Side-chain substitutions in a minibinder against a Cellvibrionaceae histidine kinase

The site on this histidine kinase from Cellvibrionaceae posed a mixed chemical problem. Its helices presented methionine, leucine and valine side chains among polar and acidic ones, with a short acidic loop alongside. A partner had to cover the nonpolar surface while accommodating the nearby negative charges. The candidate was a 78-residue minibinder that faced the site with two helices.

Target sequence: MTSSVDAETLTMLKDVMEDDFDTLITTYVDDVVARIPRLKAALGSQNFEDLRHCAHSLKGSSSNLGALPLADLCMQVETLAKEMCVEGVEPLLTQIETEFHQVKAQLEAF

Starting binder sequence: SRRVQRKVDARKAHFARIRKDFAVLLEREIEKLPSGEAKRRARREKKERMESLDKRFDRGLKRYRRELEALYAALGLN

Predicted starting complex, target first:
Amino acid sequence: MTSSVDAETLTMLKDVMEDDFDTLITTYVDDVVARIPRLKAALGSQNFEDLRHCAHSLKGSSSNLGALPLADLCMQVETLAKEMCVEGVEPLLTQIETEFHQVKAQLEAF
Amino acid sequence: SRRVQRKVDARKAHFARIRKDFAVLLEREIEKLPSGEAKRRARREKKERMESLDKRFDRGLKRYRRELEALYAALGLN
Repeated sequence: MTSSVDAETLTMLKDVMEDDFDTLITTYVDDVVARIPRLKAALGSQNFEDLRHCAHSLKGSSSNLGALPLADLCMQVETLAKEMCVEGVEPLLTQIETEFHQVKAQLEAF
Repeated sequence: SRRVQRKVDARKAHFARIRKDFAVLLEREIEKLPSGEAKRRARREKKERMESLDKRFDRGLKRYRRELEALYAALGLN
């Protein structure tokens, strides 16, 4: 099974953060939950600047925790937003939601 | 070895990004506190937590380097 989150990264973070690891994970999960509706709203209004900024931020936080497939999806949204292109964004947002479900489960089980 | 150093440097850079985000998170929570005294106490605690986190990372990084050196020596890559 392909991992949605890099175990080496999570092991290092858990060893270093100790009791703060759960806080880091909870903060990330809550942030993604809040940002997905923002991505959808930005697409619906064709606000490419908000779409780009939101995707960029989510890419960074996902990459930092080792959620690399999710970060890649966010990078693709960011790229389309820079090009002011709506085609393809909606399917990517759906894939982001699906991938996030797997990321959340793996982070909470770690 | 050059391979080992690249991996060690990458892990350091990665941790620095997480450390920065975590420090910002803690500061955001501190700013919600109701008084200057509560904020000052929380900032002292934050400093101690960040220092402890740095020490744990440094120890882990030294261990990581040793493990990589041993692995690459066993594989003949150094």

Every structure and every effect on binding described here was computed, and none was measured. Each variant was made from, and compared with, the best binder up to that point, called the template.

Variant 1 was R11→Y, on the binder's first helix, where the arginine formed a salt bridge with target E8 and lay against target M12. With the tyrosine introduced, predicted affinity for the target rose. Y11 kept the M12 contact without the salt bridge, and the binder shifted, bringing its F15 onto target M12 and its I18 onto target M17 while its L53 and R56 left target V16. The gain may have come from this repositioning as much as from the ring itself. The variant became the template.

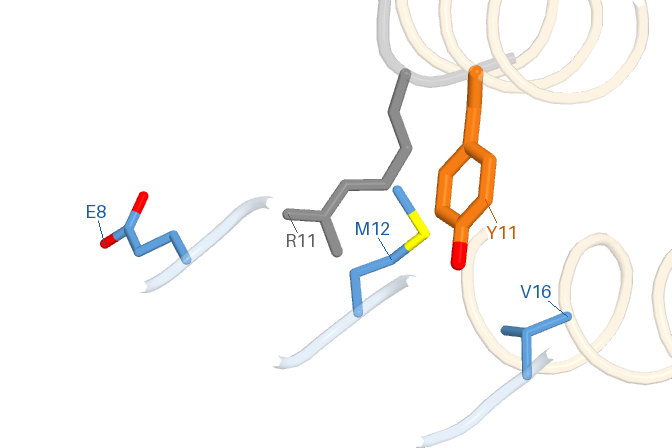
Binder R11→Y beside target E8, M12 and V16, with the old side chain in gray, the new one in orange and target residues in blue. Dashes in these pictures mark polar contacts in a single prediction; the discussion ignores those that don't recur across predictions.

Variant 2, F22→V, replaced a first-helix ring that rested among target M17, D20, T23 and L24. The substitution sharply lowered predicted binding, and no reliable bound arrangement emerged. A short, branched valine probably could not span the surface that the phenylalanine had covered.

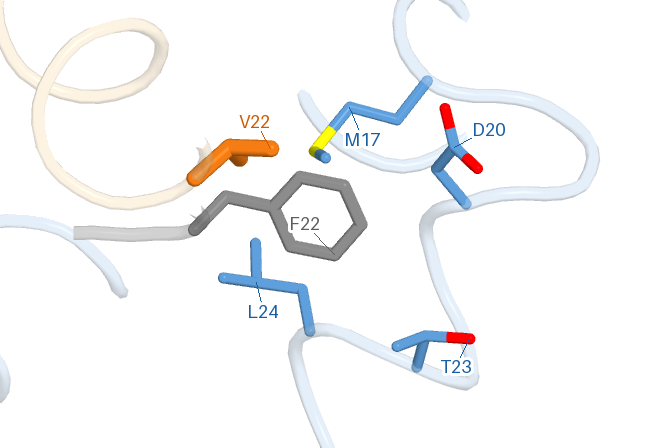
Binder F22→V with target M17, D20, T23 and L24.

Variant 3 was R56→K, on the second helix. The arginine hydrogen-bonded to the backbone of target M17, lay along target E18 and paired with target D20. The modelled interaction gained strength over the template. Lysine retained those contacts, packed against M17 and added a salt bridge to target D19, while binder L25 reached target Y28. The compact ammonium group seemed to fit between the aspartates better than the broad guanidinium had. K56 was carried forward.

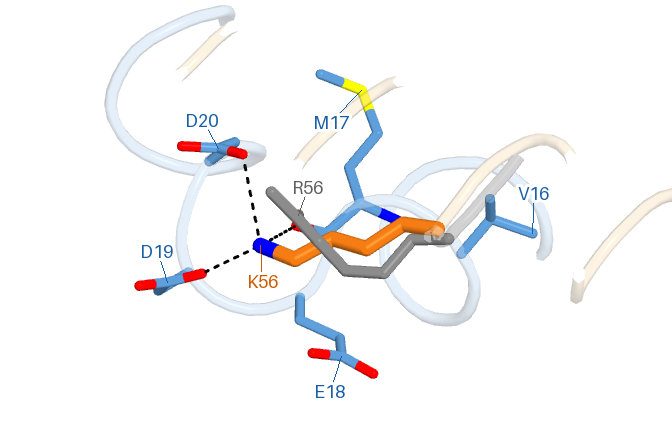
Binder R56→K with target V16, M17, E18, D19 and D20.

Variant 4, L25→V, altered a first-helix leucine in contact with target T27, Y28 and D31. With valine in place, predicted affinity fell. Of those partners only T27 remained, and binder D21 also lost its packing against target S61. One carbon shorter, valine apparently lacked the reach this position needed.

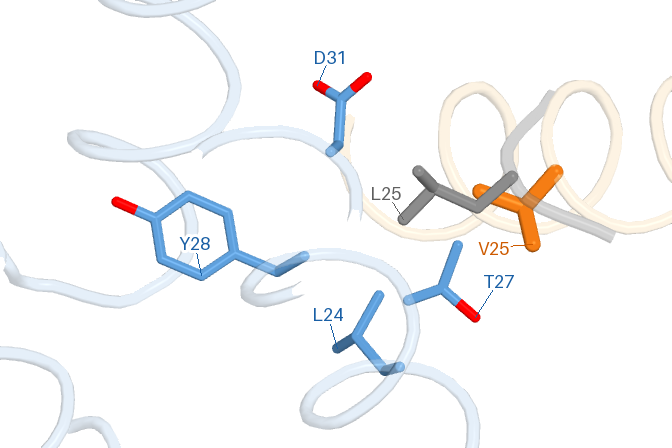
Binder L25→V with target L24, T27, Y28 and D31.

Variant 5 combined I18→W + L25→Y + F57→W. Binder I18 sat among target L13, M17, L24 and N64, binder L25 met target T27, Y28 and D31, and binder F57, on the second helix, covered target V16 and M17. Together the substitutions greatly weakened predicted binding and left the placement of the binder uncertain. The larger rings may have crowded the interface, though no single one could be blamed.

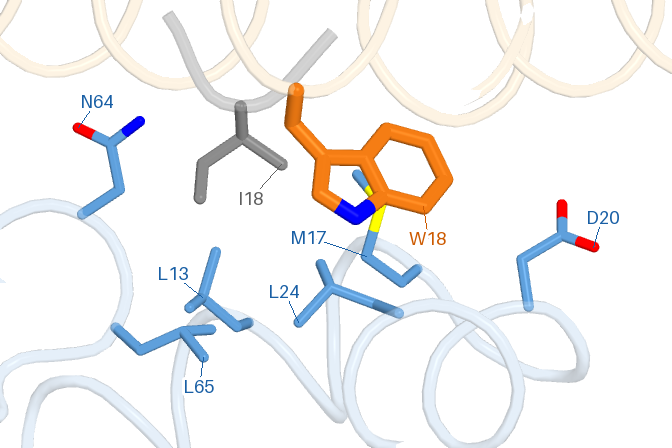
Binder I18→W with target L13, M17, D20, L24, N64 and L65.

Variant 6 was L53→I, at a second-helix leucine resting on target M17. The computed interaction lost strength against the template. Isoleucine still touched M17 and added target D20, but binder I18 came off M17, binder F22 traded D20 for M17, and binder L25 lost target Y28. Moving the branch closer to the backbone may have disturbed the packing of neighbouring side chains.

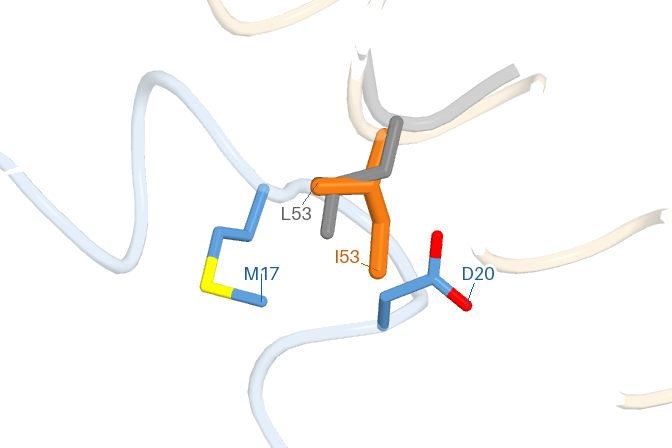
Binder L53→I with target M17 and D20.

Variant 7, K56→A, removed the lysine that bonded to the backbone of target M17, lay against target M17 and E18, and bridged target D19 and D20. With alanine there, predicted affinity dropped steeply, and the complex had no dependable geometry. A methyl group offers no charge, no hydrogen-bond donor and little reach, and any of these losses could have mattered.

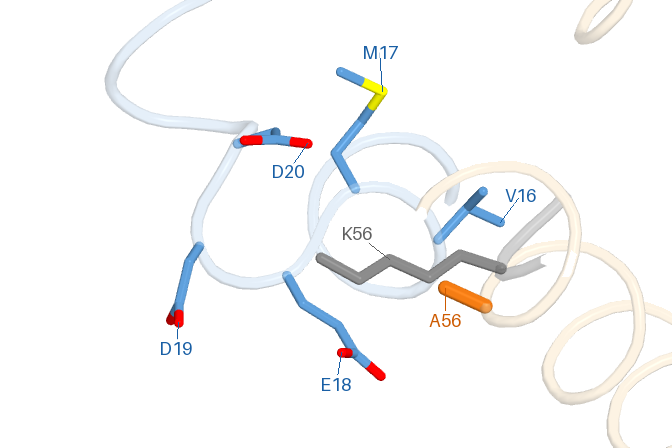
Binder K56→A with target V16, M17, E18, D19 and D20.

Variant 8 was L25→H, again at the leucine touching target T27, Y28 and D31. This substitution lowered predicted binding. Histidine packed on T27 and hydrogen-bonded to it, but gave up Y28 and D31, as valine had. The new polar bond apparently did not compensate for the lost leucine packing.

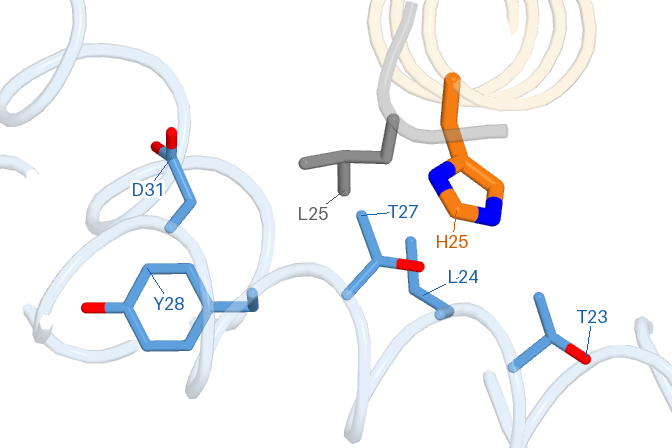
Binder L25→H with target T23, L24, T27, Y28 and D31.

Variant 9 combined L25→V + R28→K + F57→M. The leucine touched target T27, Y28 and D31, the first-helix arginine paired with D31, and the phenylalanine lay over target V16 and M17. The modelled interaction was weaker than the template's. Binder V25 held only T27, and binder M57 only V16. Binder K28 preserved the salt bridge but sat near the like charge of target R35. Since L25→V had been unfavorable alone, it could account for the decline, leaving the other two effects unresolved.

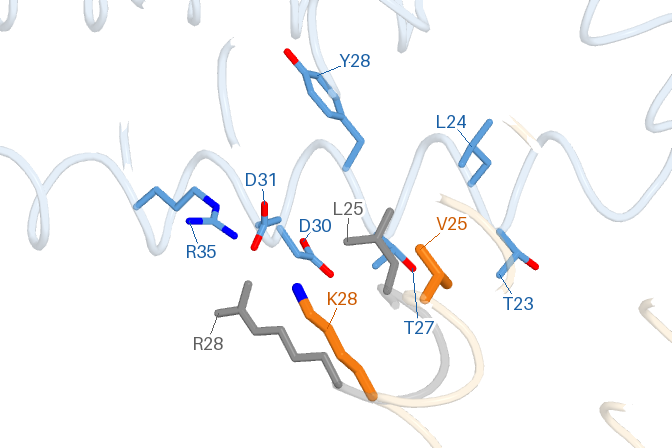
Binder L25→V + R28→K with target T23, L24, T27, Y28, D30, D31 and R35.

Variant 10, H14→Y, changed a first-helix histidine that hydrogen-bonded to the backbone of target N64. With tyrosine introduced, predicted affinity held about steady. The new residue kept that bond and also packed against target T9, M12 and N64. The contacts did not explain why the extra packing brought no clear gain, and the template kept H14.

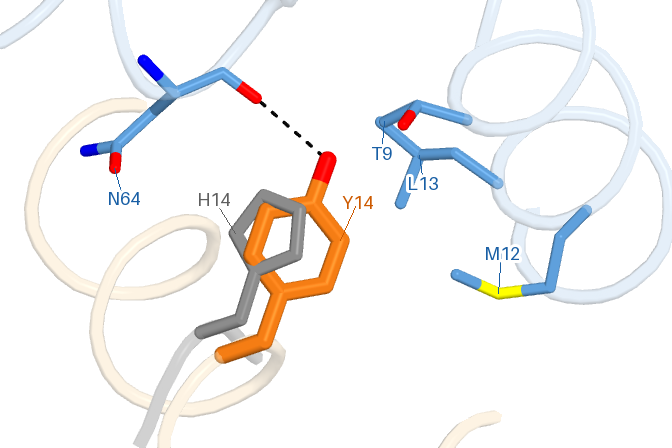
Binder H14→Y with target T9, M12, L13 and N64.

Variant 11 was K56→Q, at the lysine linking the target's M17 backbone with its D19 and D20. Glutamine reduced predicted binding severely, and no trustworthy complex was obtained. Its amide can donate hydrogen bonds but is neutral, which suggested that polarity alone could not satisfy this acidic patch.

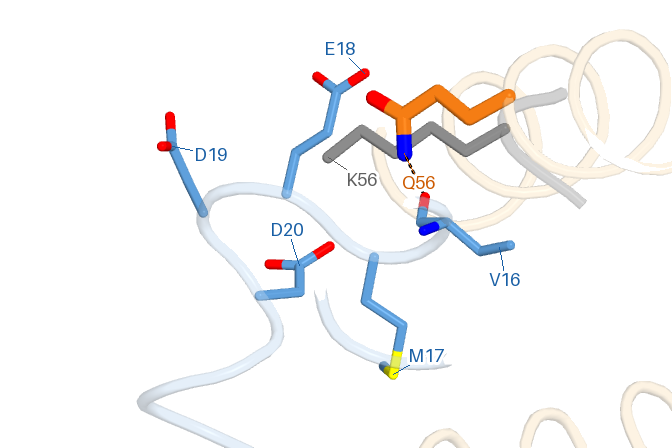
Binder K56→Q with target V16, M17, E18, D19 and D20.

Variant 12, F57→L, replaced the ring covering target V16 and M17. The computed interaction roughly kept the strength of the template. Leucine only grazed V16, and binder K56 lost its packing against M17, so these contacts appeared to contribute little. F57 stayed in the template.

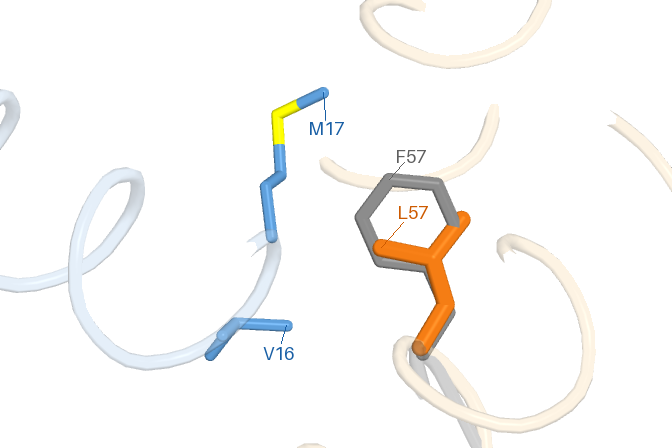
Binder F57→L with target V16 and M17.

Variant 13 was K56→L. Besides its backbone bond and its salt bridges to target D19 and D20, the lysine packed against target M17 and E18. With leucine introduced, predicted affinity fell far below the template's, and the binder found no convincing position. Leucine offers hydrocarbon surface without charge, so packing by itself seemed insufficient too.

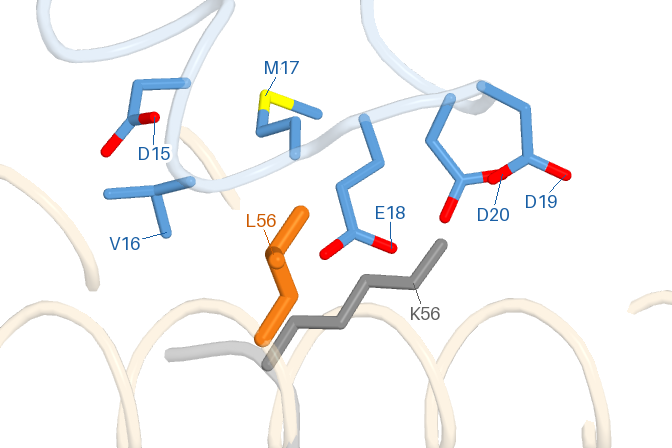
Binder K56→L, superimposed on the template's pose, with target D15, V16, M17, E18, D19 and D20.

Variant 14 combined Y11→R + F15→L + E29→R, all on the first helix. The tyrosine touched target M12, the phenylalanine touched target M12 and V16, and the glutamate sat close to the similarly charged target D30. This set raised predicted binding. Binder R11 and L15 both packed on M12, and R11 did not regain its original salt bridge to target E8. Binder R29 paired with D30 and hydrogen-bonded to target T26. Turning a repulsion into an attraction was a plausible source of the gain, but none of the three was tested alone on this template. All were carried forward.

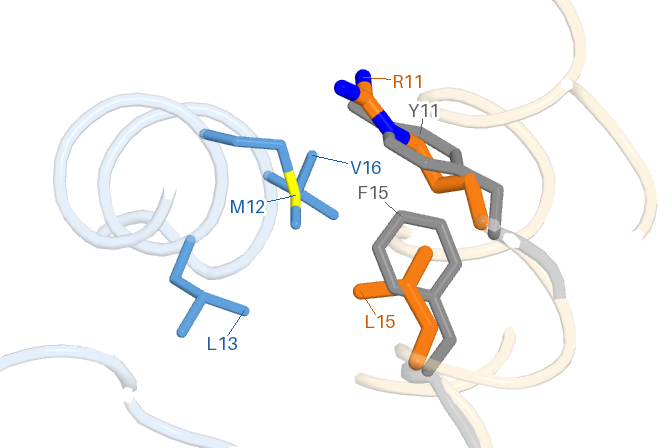
Binder F15→L + Y11→R with target M12, L13 and V16.

Variant 15 combined L15→M + F57→Y + R63→L. The leucine rested on target M12, the phenylalanine on target V16 and M17, and the second-helix arginine formed a salt bridge with target D15. The predicted interaction lost strength against the template. Binder M15 only brushed M12 and V16, binder Y57 kept just V16, and binder L63 made no lasting contact. The missing ion pair and looser packing could both have contributed.

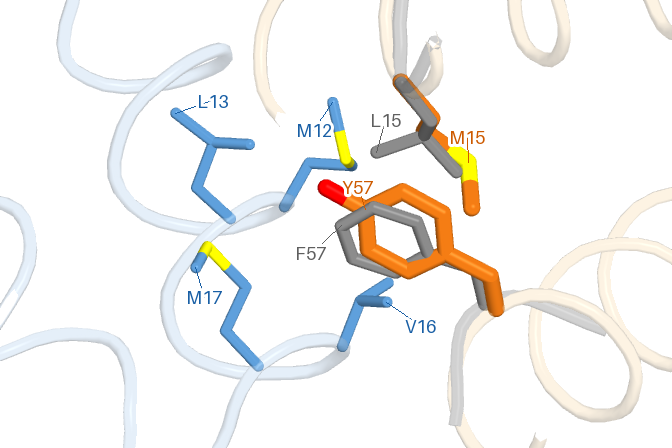
Binder F57→Y + L15→M with target M12, L13, V16 and M17.

Variant 16 combined L15→F + F22→I + L53→R. Binder L15 touched target M12, binder F22 lay among target M17, D20, T23 and L24, and binder L53 met M17 and D20. With these introduced, predicted affinity fell heavily, and no bound arrangement was credible. Phenylalanine at position 15 had been tolerated in earlier templates. Losing the F22 ring was a likelier cause, given the valine result, but a charged arginine beside M17 may also have been costly.

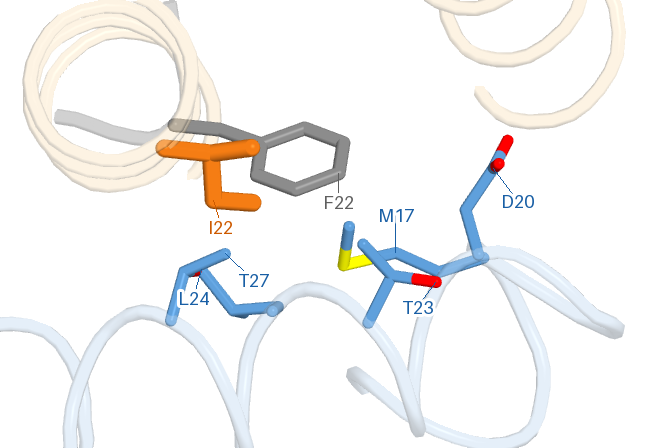
Binder F22→I, superimposed on the template's pose, with target M17, D20, T23, L24 and T27.

Variant 17, K56→E, reversed the charge of the residue that bonded to the target's M17 backbone, lay along its E18 and paired with its D19 and D20. The substitution lowered predicted binding drastically, leaving no well-defined complex. A carboxylate would be expected to repel this acidic stretch, and it could not donate the backbone hydrogen bond.

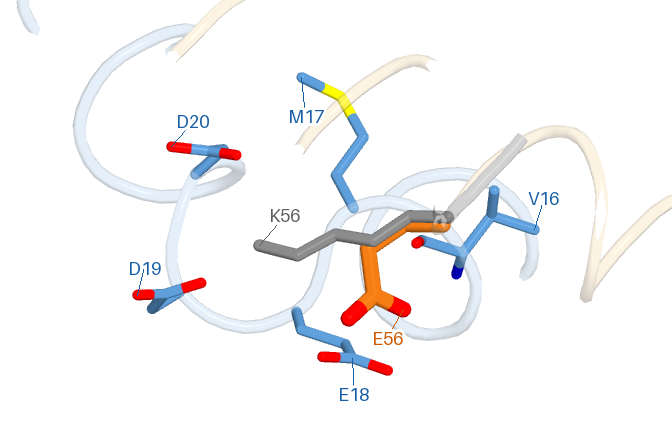
Binder K56→E, superimposed on the template's pose, with target V16, M17, E18, D19 and D20.

The best design overall was variant 14. It differed from the start by F15→L + E29→R + R56→K, position 11 having returned to arginine. Its interface was modelled with confidence, and its predicted binding was far stronger than that of the starting binder.

Final binder sequence: SRRVQRKVDARKAHLARIRKDFAVLLERRIEKLPSGEAKRRARREKKERMESLDKKFDRGLKRYRRELEALYAALGLN

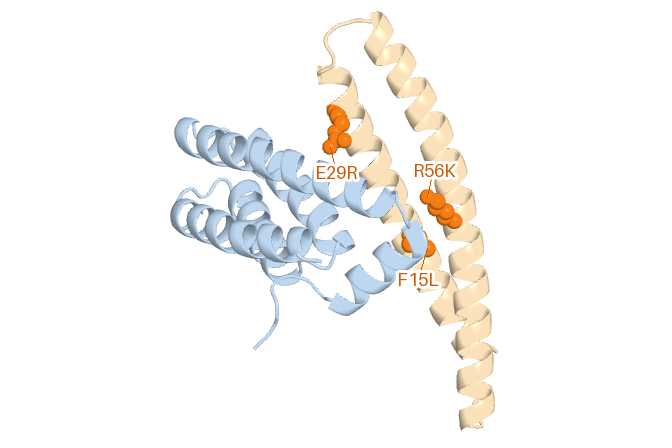
The whole final complex, with the target in pale blue, the binder in pale orange and the side chains that differ from the start as orange spheres.

For this target, the predictions favored above all a positive charge at binder position 56, facing target D19 and D20 and bonding to the M17 backbone. Lysine did better than arginine, and every neutral or acidic replacement tried was very costly. They also favored a large aromatic side chain at binder position 22, against target M17, D20, T23 and L24, and leucines at binder positions 25 and 53, against target T27 and Y28 and target M17, respectively. Binder positions 14 and 57 were more forgiving, accepting tyrosine and leucine, respectively.

Around this core, the best model placed binder I18 on target L13 and M17, binder H14, R17 and D21 in hydrogen bonds with target N64, and binder R28, R29, R49 and R63 opposite target D31, D30, D20 and D15, in that order. The individual worth of these contacts was not established. The predictions argued against beta-branched replacements at binder positions 22, 25 and 53, histidine at 25, several enlarged rings at once, and negative charge facing the target's acidic loop.